Reading a minibinder interface on FliT

A lone tryptophan sits toward one end of a long helical binding site on FliT, a flagellar biosynthesis protein from Halomonas. The site is lined with leucines and edged with arginines, and a 75-residue minibinder lays two helices along it. All structures and effects described here come from computation, with no experimental measurement.

Target sequence: MATTTARAVLEGYTQLRRQVAIMLELARAGEWDVLIERQSGYLQLADRLRELDKAAELDDEGVQRKAELLESILADDLAIREQLLARRNELGQLMDSSRRQRDLHRSYGKQASSVVSSADDFGQGIS

Starting binder: MSKKFWDIIYDLADLIKELAKLMDAFDDDDDYQEILEAQIKLRDKLIKSYNFTEKDRKEILDEVYGKKKKKKKKK

The predicted pose of the binder on its target:
């Protein structure tokens, strides 16, 4: 029979897995404001779980469940990072496009700098 | 759990907050050079974190399974 602390830790990792999965779905859906708003709750959960994990002693079954939860958490974490990079690239493309339009309309010192267009995958810019 | 795991968990929130700052700067009429610098910085952070997260993921899982083996007879 698992101890109260062991049960709490496994439930904590289960909750963390659920939160990371929700965050991934939000990132894929482009719900960036909602994703950003969830970060304080995510961090509070992580802090509580870290403290519980210090005291927990898991049997072989508990170690297996923890490992499976960690695999899922880390896989979704990586997928979220891929979505963040994709969003960064989108913003870069928008920024580059906006800079070209502004350069055409006025003498912008920044437009003479080809560094912006060669910096990365800029496609569009700001208004 | 190892420090690496918690670093990964906290770093994700930091990256999301950095993206939020970039999105805010993009919506505002901030200086173009500042926005460009922030964008490049975030890109470098994301690429770096991806490269190290995959390695750290394997190490974290190996440690968890190793603790199971050490508890019985060997790591």
């Amino acid at each position: 029979m698992a101890t109260t602390t062991a049960r709490a830790v496994l439930e904590g990792y289960t909750q963390l897995r659920r939160q990371v999965a929700i965050m991934l779905e939000l990132a894929r859906a482009g719900e960036w404001d909602v994703l950003i708003e969830r970060q304080s709750g995510y961090l509070q959960l992580a802090d509580r779980l870290r403290e519980l994990d210090k005291a927990a002693e898991l049997d072989d079954e508990g170690v297996q469940r923890k490992a499976e939860l960690l695999e899922s958490i880390l896989a979704d974490d990586l997928a979220i990072r891929e979505q963040l990079l994709a969003r960064r690239n989108e913003l870069g493309q928008l920024m580059d496009s906006s800079r070209r339009q502004r350069d055409l309309h006025r003498s912008y010192g920044k437009q003479a700098s080809s560094v912006v267009s060669s910096a990365d995958d800029f496609g569009q810019g700001i208004s | 759990m190892s420090k690496k795991f918690w670093d990964i968990i906290y770093d994700l929130a930091d990256l999301i907050k950095e993206l939020a700052k970039l999105m805010d700067a993009f919506d505002d009429d901030d200086d173009y050079q500042e926005i460009l610098e922030a964008q490049i910085k975030l890109r470098d952070k994301l690429i770096k974190s991806y490269n190290f997260t995959e390695k750290d993921r394997k190490e974290i899982l190996d440690e968890v399974y190793g603790k199971k083996k050490k508890k019985k007879k060997k790591k």

Every substitution is in the binder, and residues of FliT are marked as the target's. Each mutant is built on and compared with the template, the best design so far.

What does M23G/F26T/Q33L do, given that M23 rests on target W32, F26 covers target L91, L94 and M95, and Q33 has no lasting contact? Predicted binding is essentially unchanged, and the template stays. G23 and T26 only graze target L91. The contacts do not explain why losing so much nonpolar packing is tolerated.

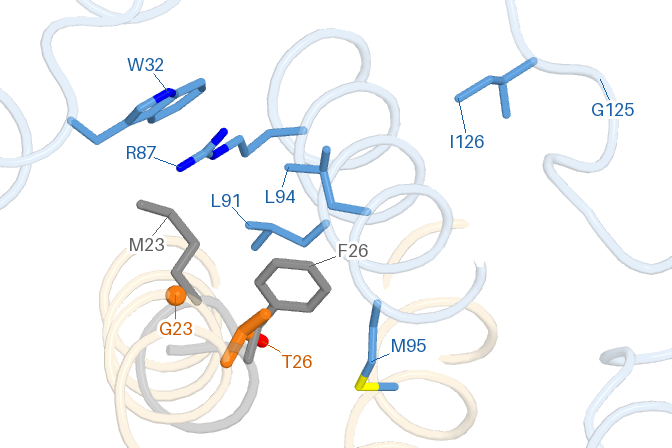
F26T and M23G near target W32, L91, L94 and M95, with old side chains gray, new ones orange and target residues blue. The close-ups each come from a single predicted structure, whose polar contacts are dashed; some don't hold up in repeat predictions, and the text doesn't count them.

In the template, M1 lies against target D53, K66 and L70, F5 against target Y13, L70 and L74, and Q39 hydrogen-bonds to target R88. How does M1R/F5I/Q39Y fare? It is predicted to weaken binding. Y39 keeps the hydrogen bonds and reaches target G92 and M95, but R1 loses its hold and I5 retains only target L70. The loosened N-terminal end may outweigh the added packing.

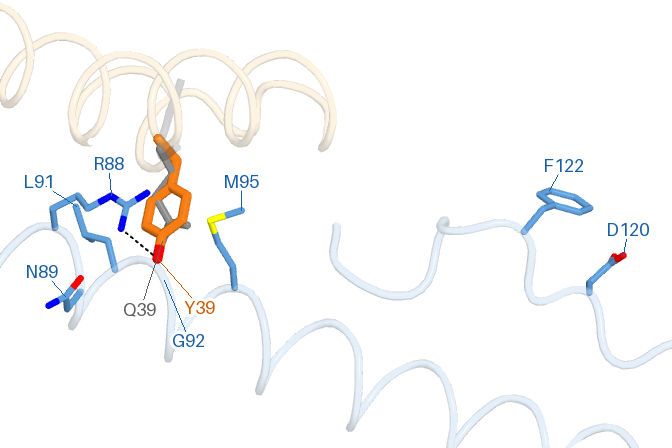
Q39Y beside target R88, G92 and M95.

What about I60V/L61I/Y65L, where I60 touches target L74, L61 target L70 and E71, and Y65 target A67? The complex is predicted to be about as stable as before, so the template stands. All three replacements keep the same partners, suggesting that this stretch accepts various nonpolar shapes.

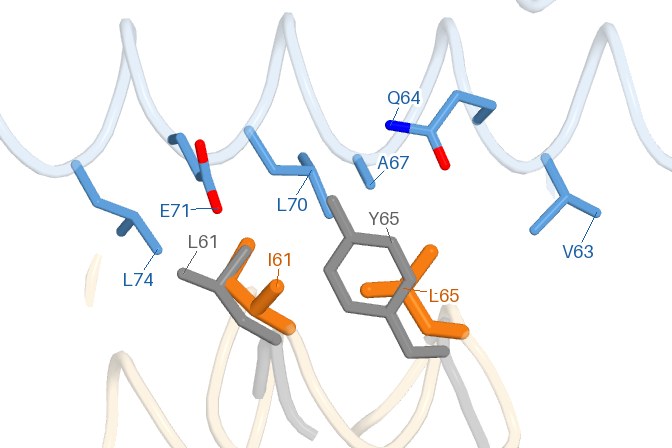
L61I and Y65L facing target A67, L70 and E71.

W6 lies on target L49 and R50, while I8 and I60 both touch target L74. What follows from W6R/I8A/I60K? The mutant is predicted to destabilize the complex. R6 puts a positive charge beside target R50, and both A8 and K60 leave target L74. Repulsion and lost packing are each plausible causes.

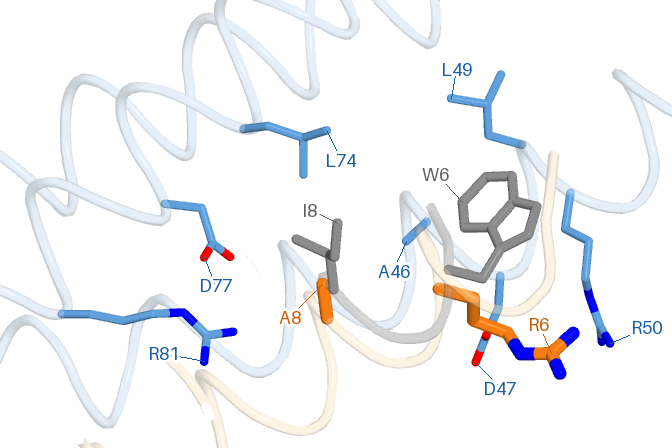
W6R and I8A with target L49, R50, L74 and R81.

How does W6F/Q39V/R57F compare, when W6 contacts target L49 and R50, Q39 bonds to target R88, and R57 leans on target L74? The substitutions are predicted to weaken binding. F6 and F57 keep those partners, while V39 loses the hydrogen bond to the target R88 side chain. Valine may be too short to offer packing in exchange.

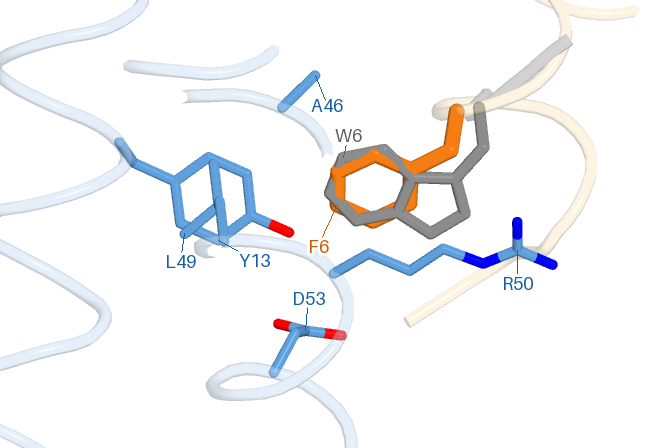
W6F next to target L49 and R50.

D11 forms a salt bridge with target R81, Q39 hydrogen-bonds to target R88, and E54 brushes target L78. What is the effect of D11S/Q39L/E54K? This mutant is predicted to strengthen binding and becomes the template. S11 hydrogen-bonds to target R81, and K54 remains peripheral. L39 keeps the backbone hydrogen bond and packing with target R88 and spreads onto target L91, G92 and M95. Filling that nonpolar patch is a likely benefit, although no substitution is tested alone.

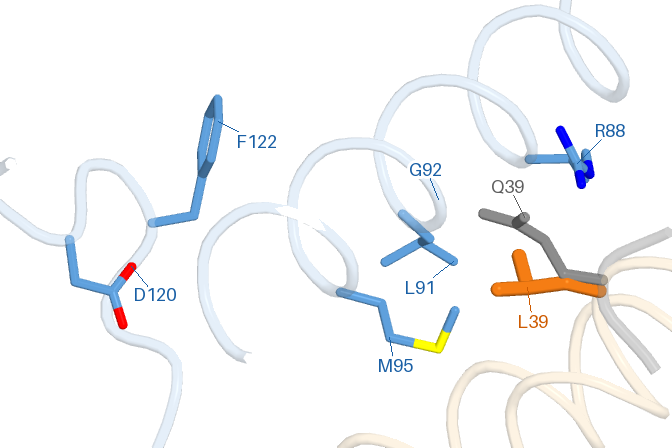
Q39L among target R88, L91, G92 and M95.

Where does L19E/M23Q/S49A lead, with L19 on target W32 and R87, M23 on target W32, and S49 hydrogen-bonded to target R81? It is predicted to destabilize the complex severely. E19 forms salt bridges with target R87 and R88, Q23 bonds to target R87, and A49 loses its hydrogen bond. E19 also presses against target W32 and L84, where stripping water from a carboxylate may cost more than the salt bridges return.

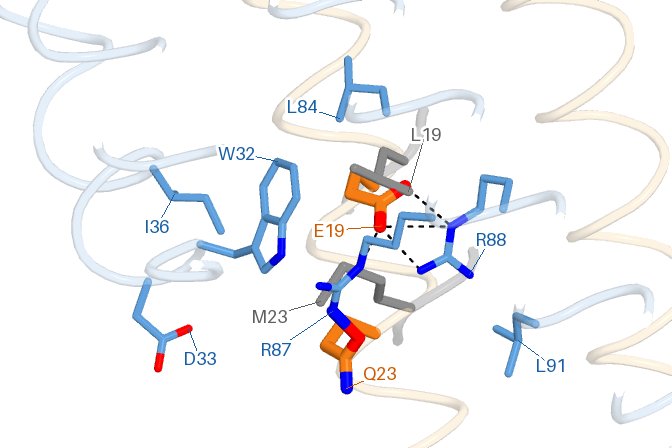
L19E and M23Q near target W32, L84, R87 and R88.

F5 packs against target Y13, L70 and L74, L39 fills the patch between target R88 and M95, and R57 touches target L74. What comes of F5N/L39K/R57L? The changes are predicted to weaken binding greatly. N5 hardly reaches the target, while L57 adds target A75. K39 gives up target L91 and M95 and brings its charge close to target R88, probably a poor exchange.

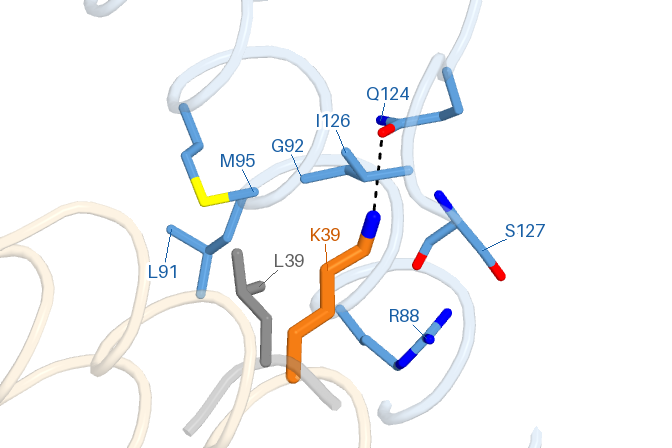
L39K with target R88, L91, G92 and M95.

And Y10A/L19V/R43N? Y10 covers target L43, A46 and R50 and bonds to target D47, L19 meets target W32 and R87, and R43 adjoins the like-charged target R88. The combination is predicted to destabilize the complex. A10 nearly loses contact, V19 shifts to target L84, and N43 hydrogen-bonds to target R88. Lost packing could contribute, but so could the modest helix-forming tendency of valine and asparagine.

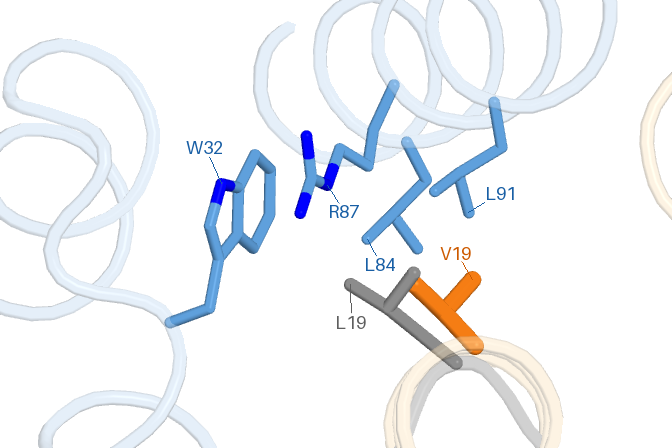
L19V near target W32, L84 and R87.

How does Y10I/L19G/K72R behave, replacing the same Y10 and L19 along with K72, which skims target D60? Predicted binding holds about level, and the template is kept. I10 only brushes target L43, while G19 and R72 have no persistent partners. The original contacts at binder positions 10 and 19 therefore seem dispensable, and their loss alone is unlikely to explain the previous result.

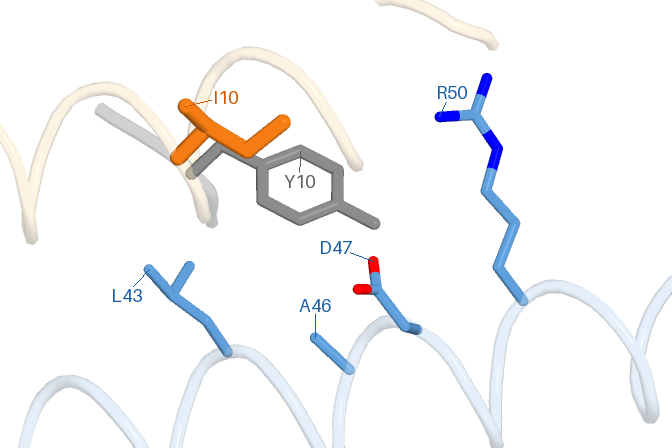
Y10I opposite target L43, A46, D47 and R50.

L39 contacts target R88, L91, G92 and M95, Y50 packs against target L78 and bonds to target E82, and K71 bonds to the backbone of target L58. What does L39R/Y50F/K71E change? It is predicted to weaken binding. F50 trades its hydrogen bond for wider packing, and E71 lets go. R39 loses target L91 and crowds target R88 with like charge, a probable liability shared with lysine.

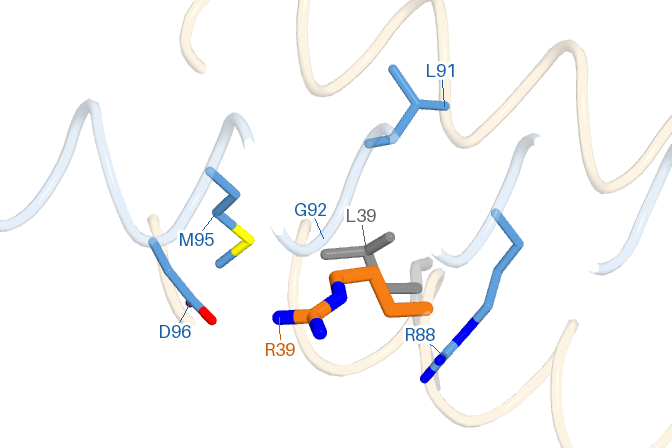
L39R beside target R88, L91, G92 and M95.

What happens with L19E/L46F/R57P, given L19 on target W32 and R87, L46 on target L84 and L85, and R57 on target L74? The mutant is predicted to destabilize the complex drastically, and its placement is too uncertain for contacts to be read. Proline may disrupt the second helix, phenylalanine may crowd the interface, and E19 may again be unwelcome.

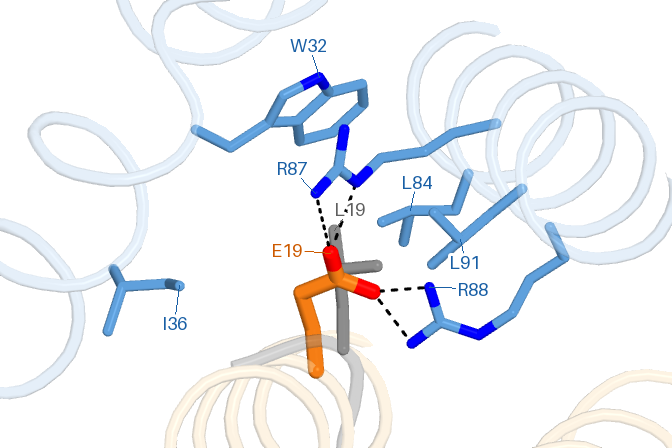
L19E with target W32, L84, R87 and R88.

Y10 bonds to target D47, T53 touches target L78 and bonds to target R81, and K71 bonds to the target L58 backbone. How does Y10N/T53Y/K71A turn out? No appreciable change in binding is predicted, and the template remains. All three hydrogen bonds disappear, while Y53 settles on target L74 and L78. These bonds probably contribute little, unless new packing offsets their loss.

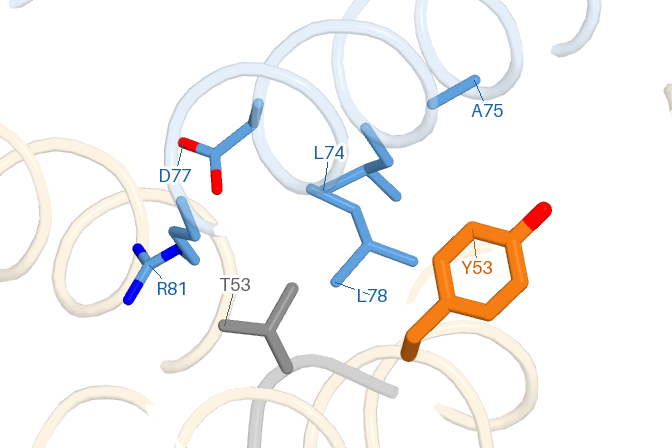
T53Y near target L74, L78 and R81.

What is expected of W6L/D27S/Y50R, where W6 spans target L49, R50 and D53, D27 has no regular partner, and Y50 meets target L78 and E82? The predicted stability of the complex is much the same, leaving the template in place. L6 keeps only target R50, while R50 of the binder forms a salt bridge with target E82. Binder M1 shifts onto target Y13, L49 and R50, perhaps compensating for the smaller side chain.

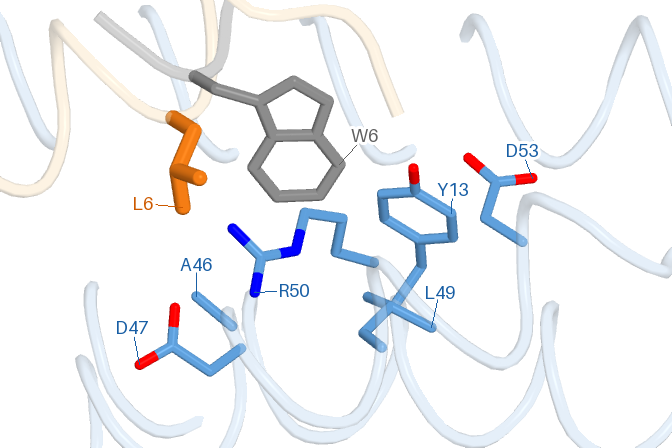
W6L by target L49, R50 and D53.

L39 sits between target R88 and M95, K68 touches target V63 and bonds to target Q64, and K72 grazes target D60. What does L39R/K68R/K72R do? It is predicted to weaken binding. R68 keeps the same contacts, and K72R has already appeared in a neutral mutant. That points to R39, which again places a positive charge beside target R88.

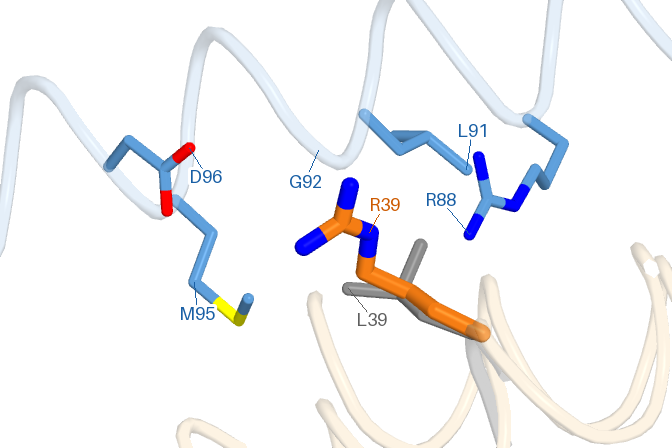
L39R facing target R88, G92 and M95.

How does F5V/L12Y/K17V fare, with F5 on target Y13, L70 and L74, L12 against target M23, I80 and R81, and K17 just reaching target L43? The set is predicted to destabilize the complex sharply. V5 keeps only target L70, V17 makes no contact, and Y12 lodges among target M23, Y42 and I80. Tyrosine may be too bulky for this recess, and the added valines may strain the helix.

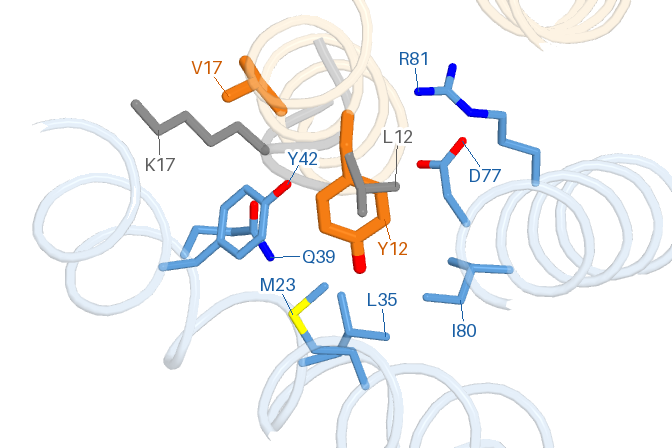
L12Y and K17V with target M23, Y42, I80 and R81.

Y32 touches target M95, T53 meets target L78 and R81, and V64 rests on target A67 and L70. What results from Y32E/T53V/V64I? The mutant is predicted to stabilize the complex and takes over as the template. E32 keeps target M95 and adds a salt bridge to target R102. V53 and I64 retain their packing partners, though V53 cannot hydrogen-bond to target R81. The charge pair and greater hydrophobicity may both help.

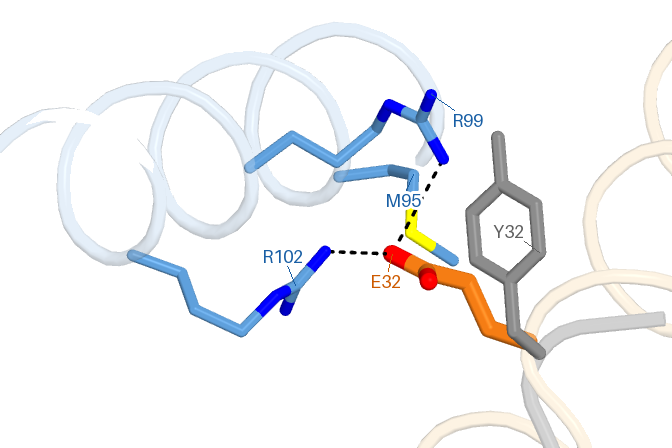
Y32E near target M95, R99 and R102.

What about F5E/L12A/L36M, when F5 covers target Y13, L70 and L74, L12 reaches target M23, I80 and R81, and L36 touches target M95 and R99? Predicted binding is about the same, so the template is retained. E5 keeps only target L70, A12 makes glancing contacts, and M36 keeps target M95. The contacts do not explain this tolerance, but it cautions against blaming earlier losses on removal of F5 alone.

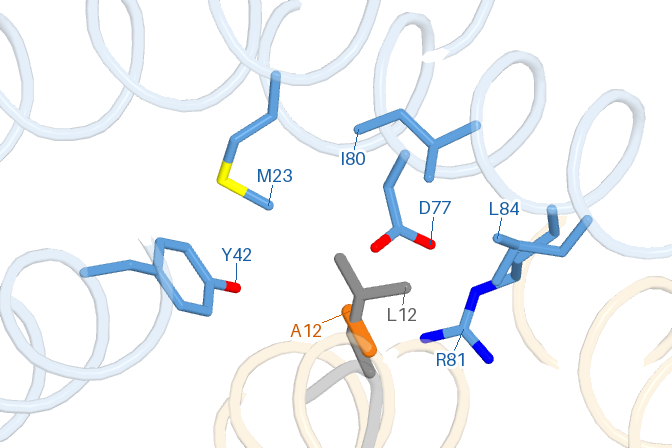
L12A near target M23, Y42, I80 and R81.

The best design overall carries D11S/Y32E/Q39L/T53V/E54K/V64I. It has a confidently modelled interface and is predicted to bind more strongly than the starting binder.

Final binder: MSKKFWDIIYSLADLIKELAKLMDAFDDDDDEQEILEALIKLRDKLIKSYNFVKKDRKEILDEIYGKKKKKKKKK

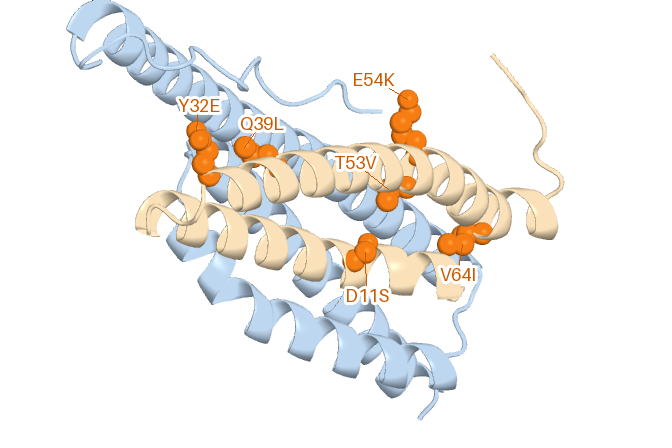
The whole final complex, with the target pale blue, the binder pale orange and side chains that differ from the start as orange spheres.

The predictions favor a largely nonpolar binder face with charges at its rim. The best-supported preference is leucine at binder position 39, covering target R88, L91, G92 and M95. Glutamate at 32 near target R102, valine at 53 on target L78, and isoleucine at 64 on target A67 and L70 are favored as a group. Binder I9, A13 and I16 line the core around target I36, Y42, L43 and L84, though they are never varied. Positions 10, 23, 26 and 65 appear forgiving.

The predictions disfavor lysine or arginine at binder position 39, and glutamate at 19 despite its possible salt bridges. With less certainty, they also argue against arginine at 6, a bulky ring at 12 and proline at 57 within the second helix.